Client: The target is a DUF309 domain-containing protein from Bacillaceae: MCNLYPMSYYEFFISFNEGDYYTCHDLLEEIWLTDRQNLFIKGLLHLSVALYHYSYGNVKGARAMLLSSHTYLSNYEGVYWGIAVPEVVDYIDVCLTIISQLSAEEDCKDWDELPEFPRLYLNIRGEGEIF

The starting nanobody is: QLQLVESGGGLVQAGGSLRLSCTASGSYIMMGWFRQGPGKEREFVAIIFAKRGSTYYADSVKGRFTISRDNAKNTLYLQMNSLKSEDTAVYYCAAKSPSGNYEPVWGKGTRVTVSS

This is the structural model for those sequences.
């Protein structure tokens, strides 16, 4: 039985939902290297990298990657490759809003205890996706 | 320019309920609540998006607080149930305008005190 997507894409969902954003980077990079013009995969890659950086206190790196992810994923208005992309863009806006409050008040600090982002869980939507 | 007016803060006993309101003077893509407790940094509470109605909550309030809106009045609500002493804070309304700028607009805040 053939899968609709690369196996590493299905594995990405598992790792993302477990919060293993480093593994998400590796899985999405594998896909991206075969299609370097794919803004959707690049957007997901940058989101994963952003969440990873934030988990280790790199707020500047996380902000940069969230902004680029927002830019790339904003080109998608519906379900694409099983993801409701506007919901992911909304999530990125939540994260950016949380970070912007930090930027205004505590510039250039390394924080061991940053405010938590809400968790995002991704589940593959069925066939018939449109974009 | 977008302006926000909060109301509804006050003194309440632990286990009680309170509803905050925030009225926006114009269009927004998202609105939400943040709070700052005594000696603490401002923290995220809840956000709602105008177009899709998607909501996000901080883990500390999930299941107890509900964010909602009345589009006719351009007003955001935060229903706070099962209040705890750690919910004591100044609550700020925040909104992001359609301009695509990532700088939110903030209200003046409304104080909530939860007594034991």
């Amino acid at each position: 039985m053939c899968n609709l997507y690369p196996m590493s894409y299905y594995e990405f969902f598992i790792s993302f939902n477990e919060g293993d954003y480093y593994t998400c980077h590796d899985l999405l990079e594998e896909i991206w290297l075969t299609d370097r013009q794919n803004l959707f995969i690049k957007g997901l890659l940058h989101l994963s990298v952003a969440l990873y950086h934030y988990s280790y206190g790199n707020v500047k790196g996380a902000r940069a990657m969230l902004l680029s992810s927002h830019t790339y994923l904003s080109n998608y208005e519906g379900v694409y490759w099983g993801i409701a992309v506007p919901e992911v863009v909304d999530y990125i806006d939540v994260c950016l809003t949380i970070i912007s409050q930090l930027s205004a008040e505590e510039d250039c600090k390394d924080w061991d205890e940053l405010p938590e982002f809400p968790r995002l869980y991704l589940n593959i939507r069925g066939e018939g996706e449109i974009f | 320019q977008l302006q926000l007016v909060e109301s509804g803060g006050g003194l309440v006993q632990a286990g009680g309920s309170l509803r905050l309101s925030c009225t926006a003077s114009g269009s927004y893509i998202m609105m939400g609540w943040f709070r700052q407790g005594p000696g603490k940094e401002r923290e995220f509470v809840a956000i709602i998006f105008a177009k899709r109605g998607s909501t996000y909550y901080a883990d500390s309030v999930k299941g107890r607080f509900t964010i909602s809106r009345d589009n006719a009045k351009n007003t955001l609500y935060l229903q706070m149930n099962s209040l705890k002493s750690e919910d004591t804070a100044v609550y700020y309304c925040a909104a992001k305008s359609p301009s695509g700028n990532y700088e939110p607009v903030w209200g003046k805040g409304t104080r909530v005190t939860v007594s034991s």

Consultant: All structures here, and all gains, losses and neutral results, are computed estimates rather than measurements.

Client: Numbering each chain sequentially, binder Phe49 touches target Asp90, Asp93 and Val94. Is Phe49→Ile likely to strengthen binding?

Consultant: Yes, likely by a lot. Ile49 touches only Asp90, but binder Met30 now reaches target Asp93, and binder Lys96 hydrogen-bonds to target Thr97. The smaller side chain may let its neighbours settle closer. This mutant becomes the template.

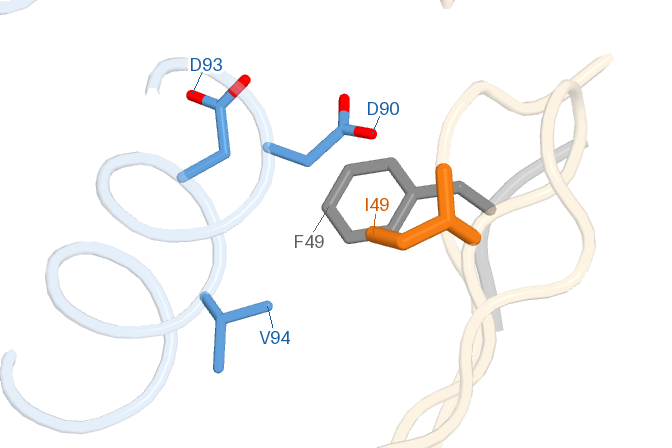
Phe49→Ile beside target Asp90, Asp93 and Val94, with the old side chain gray, the new one orange and target residues blue. In every panel, a dashed line is a polar contact in that particular model; the text follows the consensus of the predictions, so the two can differ.

Client: Binder Ile47 rests against target Val94, and binder Pro104 against target Ser100. Can you tell me whether Ile47→Tyr with Pro104→Leu improves or worsens binding?

Consultant: The pair is predicted to worsen it greatly. Both new residues reach target Thr97, while binder Lys96 loses its hold there. The added bulk may crowd this helix, though neither edit can be blamed alone.

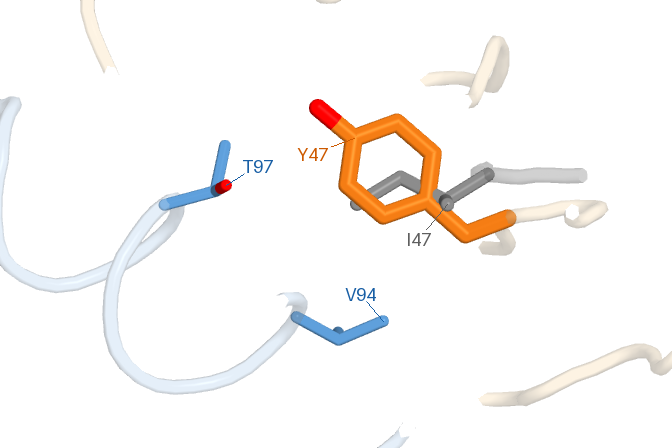
Ile47→Tyr with target Val94 and Thr97.

Client: Binder Ile29 has no steady contact, and Ile49 touches target Asp90. Will the target be bound less tightly after Ile29→Lys and Ile49→Thr?

Consultant: Yes, much less tightly in the model. Lys29 forms a salt bridge with target Asp93 and Thr49 still meets Asp90, but binder Lys96 lets go of target Thr97. Position 49 may need a more hydrophobic side chain, although the edits are not separated.

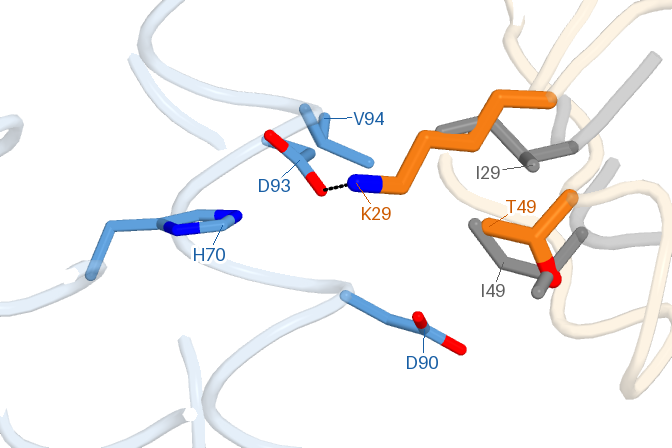
Ile49→Thr and Ile29→Lys near target Asp90, Asp93 and Val94.

Client: Binder Tyr56 lies against target Val94 and Pro118. What's the binding outcome of Tyr56→Ile?

Consultant: A large predicted reduction. The mutant cannot be placed reliably, so its contacts are unknown. Isoleucine probably cannot span helix and loop as a broad ring does.

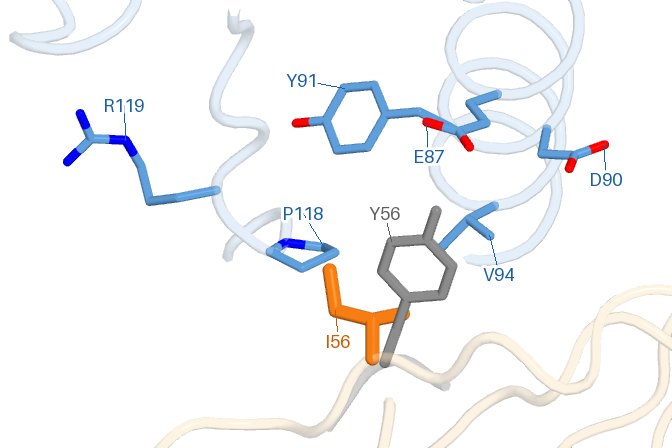
Tyr56→Ile laid onto the template's pose, near target Tyr91, Val94 and Pro118.

Client: Binder Lys96 makes a salt bridge with target Asp93 and a hydrogen bond with Thr97, while binder Pro104 touches target Ser100. Are Lys96→Thr and Pro104→Leu likely to strengthen binding?

Consultant: No, they are probably neutral. Thr96 only grazes Thr97, Leu104 leans on it, and binder Tyr102 gains a hydrogen bond to Asp93. Contacts with target Ile98 and Gln101 thin out, so gains and losses may cancel. The template stays.

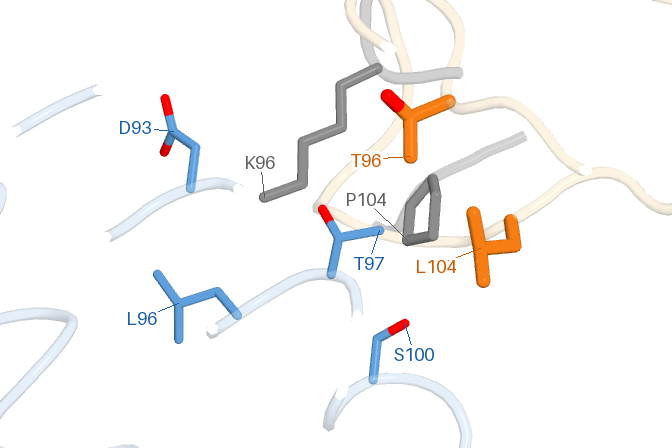
Lys96→Thr and Pro104→Leu with target Asp93, Leu96, Thr97 and Ser100.

Client: Does Lys96→Val alone, replacing that same partner of target Asp93 and Thr97, improve or worsen binding?

Consultant: It is predicted to improve it. Val96 sits against Thr97, while binder Tyr102 hydrogen-bonds to Asp93 and touches target Leu96. The previous mutant has those tyrosine contacts too, so valine's nonpolar fit may be what tips the balance. The template takes this edit.

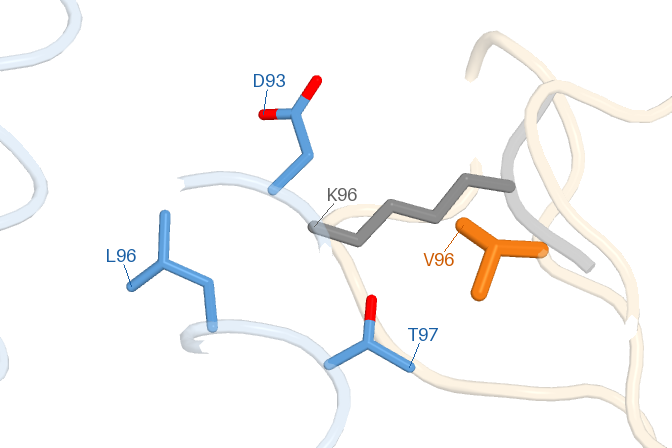
Lys96→Val with target Asp93, Leu96 and Thr97.

Client: Binder Arg52 lies along target Pro86 and Asp90, forming a salt bridge with the latter. Will the target be bound less tightly after Arg52→Lys?

Consultant: Yes, far less tightly, by prediction. Lys52 keeps the salt bridge but loses the close fit against both residues, suggesting that charge alone is not enough.

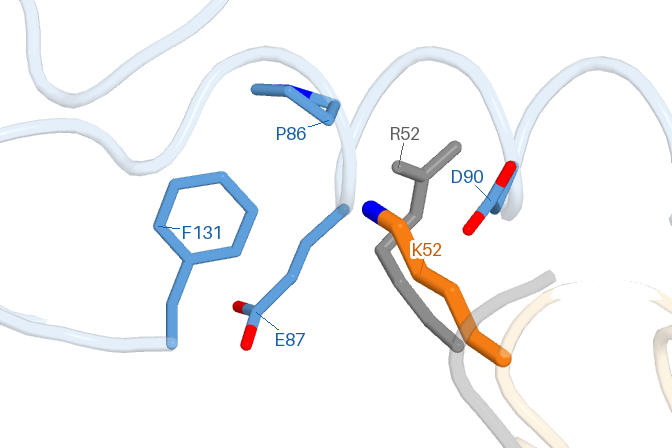
Arg52→Lys with target Pro86, Glu87, Asp90 and Phe131.

Client: At the same spot beside target Pro86 and Asp90, what's the outcome of Arg52→His?

Consultant: A reduction in modelled binding. His52 touches both, adds target Phe131 and hydrogen-bonds to Asp90, but makes no salt bridge. Arginine seems to suit this site by supplying both packing and charge.

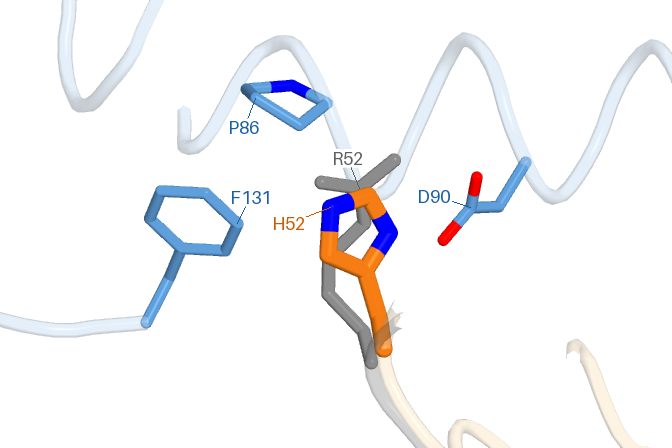
Arg52→His with target Pro86, Asp90 and Phe131.

Client: Binder Glu103 just brushes target Ser100. Is Glu103→Ser, together with Arg52→Asn beside target Pro86 and Asp90, likely to strengthen binding?

Consultant: No, the pair probably weakens it. Asn52 offers only a hydrogen bond to Asp90, and binder Ile49 loses touch with that residue. Binder Lys51 picks up a salt bridge there, which apparently does not compensate.

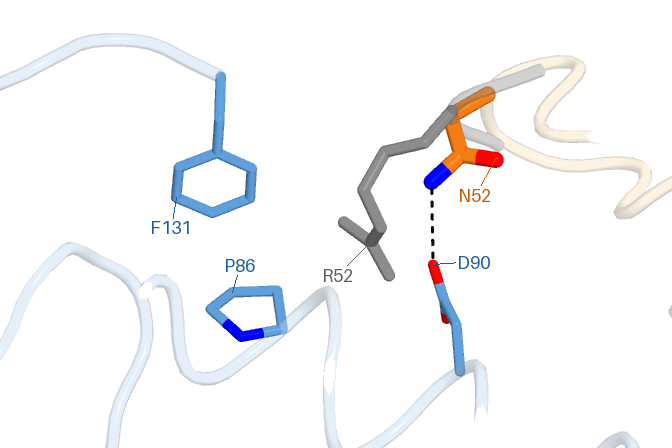
Arg52→Asn with target Pro86, Asp90 and Phe131.

Client: Binder Ile29 still lacks a steady partner, while Met30 touches target Asp93, Val94 and Thr97. Do Ile29→Lys and Met30→Leu improve or worsen binding?

Consultant: They are expected to improve it. Both new residues rest against Asp93, and Leu30 keeps Thr97 but gives up Val94. A positive charge may suit this acidic patch, or the less flexible leucine may fit better; the credit cannot be divided. Both edits join the template.

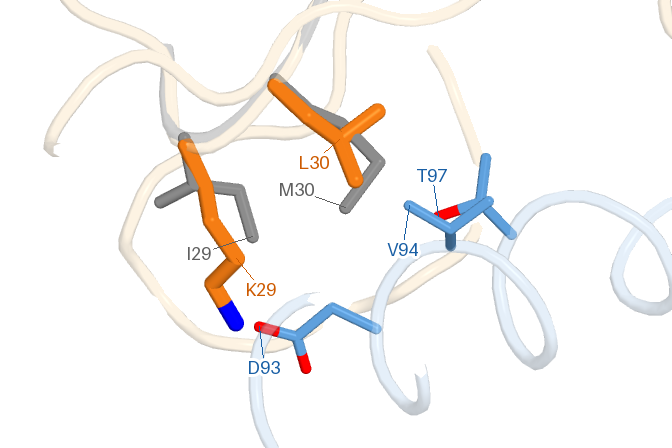
Met30→Leu and Ile29→Lys with target Asp93, Val94 and Thr97.

Client: Binder Ile47 meets target Val94, and binder Val96 meets target Thr97. Will the target be bound less tightly after Ile47→Trp and Val96→Thr?

Consultant: Yes, the computed loss is large. Trp47 touches Thr97 instead of Val94, Thr96 hardly reaches Thr97, and binder Leu30 loses it. As with tyrosine, a ring at 47 may be too bulky, but each comes with a second edit.

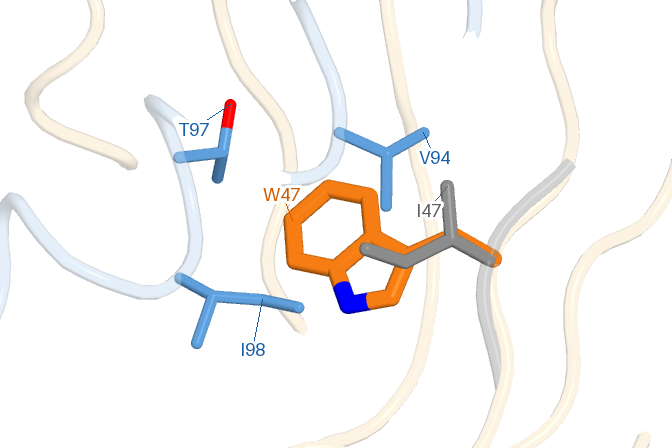
Ile47→Trp with target Val94, Thr97 and Ile98.

Client: In this template, Arg52 still holds target Pro86 and Asp90, and binder Glu103 skims target Ser100. What's the outcome of Arg52→Lys with Glu103→Asp?

Consultant: A large drop in predicted binding. Lys52 leaves both partners and hydrogen-bonds to the backbone of target Phe131, while Asp103 remains marginal. Lysine is the likelier cause, given its earlier effect alone.

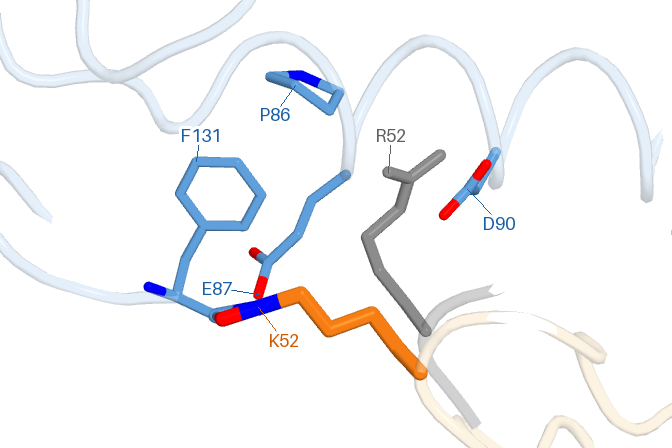
Arg52→Lys near target Pro86, Asp90 and Phe131.

Client: Binder Tyr56 now covers target Tyr91, Val94 and Pro118. Is Tyr56→Trp likely to strengthen binding?

Consultant: No, it is probably neutral. Trp56 keeps all three and adds target Glu87 and Leu120, but binder Lys29 and Arg52 lose some packing. Either aromatic ring seems adequate, and the template keeps tyrosine.

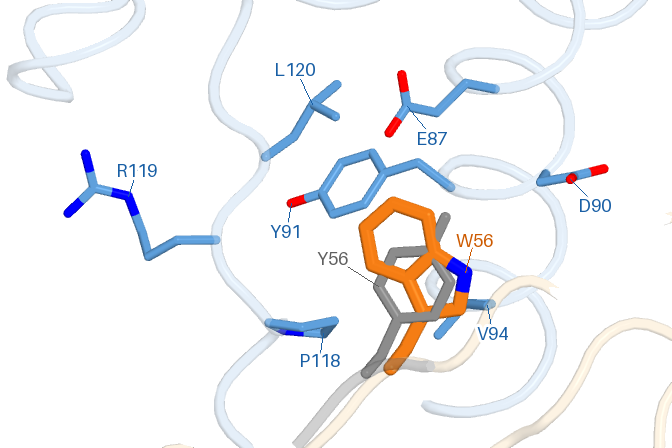
Tyr56→Trp with target Glu87, Tyr91, Val94, Pro118 and Leu120.

Client: Binder Val96 sits against target Thr97. Does Val96→Ala improve or worsen binding?

Consultant: Neither; it looks neutral in the model. Ala96 scarcely reaches Thr97, but binder Ile47 now does, and binder Lys29 forms salt bridges with target Asp90 and Asp93. These may offset the loss. Valine stays.

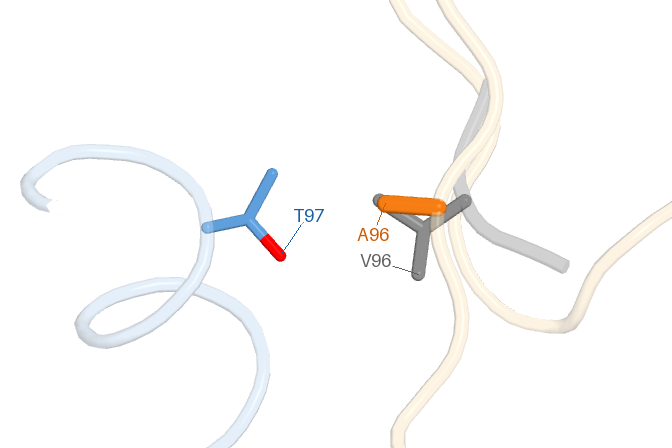
Val96→Ala with target Thr97.

Client: Binder Ile49 touches only target Asp90. Will the target be bound less tightly after Ile49→Phe?

Consultant: Yes, less tightly, as modelled. Phe49 regains target Asp93 and Val94, but binder Leu30 loses target Asp93 and Thr97. The ring again appears to make contacts at its neighbours' expense.

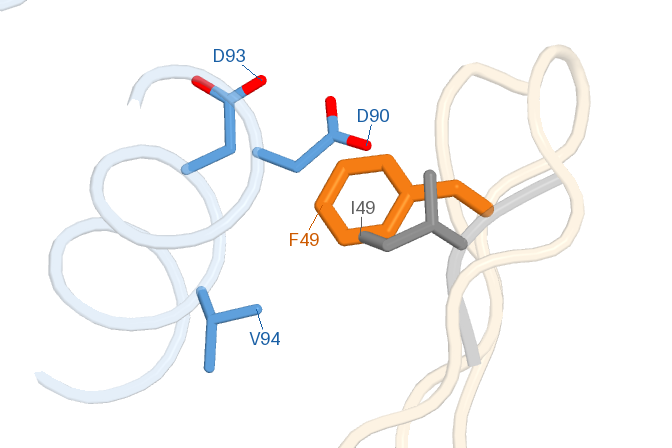
Ile49→Phe with target Asp90, Asp93 and Val94.

Client: Which design ranks highest overall?

Consultant: The template carrying Ile29→Lys, Met30→Leu, Phe49→Ile and Lys96→Val. Its predicted binding is far better than the start's, with a confidently modelled interface: QLQLVESGGGLVQAGGSLRLSCTASGSYKLMGWFRQGPGKEREFVAIIIAKRGSTYYADSVKGRFTISRDNAKNTLYLQMNSLKSEDTAVYYCAAVSPSGNYEPVWGKGTRVTVSS

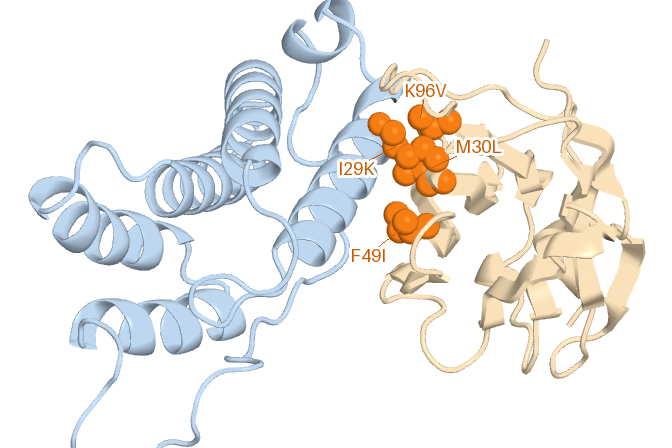
The whole final complex, with the target pale blue, the binder pale orange and side chains that differ from the start as orange spheres.

Client: What does this target want from a binder?

Consultant: The predictions favor aliphatic side chains facing the target helix from Asp90 to Thr97: isoleucine at binder positions 47 and 49, and valine or alanine at 96, along with Lys29 and Leu30 as a pair. They favor Arg52 for both charge and packing at target Pro86 and Asp90, and tyrosine or tryptophan at 56 over target Tyr91, Val94 and Pro118.

They disfavor replacing binder Arg52, even with lysine, removing the ring at 56, and putting a ring at 49 or probably 47. Extra contacts at one position seem to help little when they cost the neighbours theirs.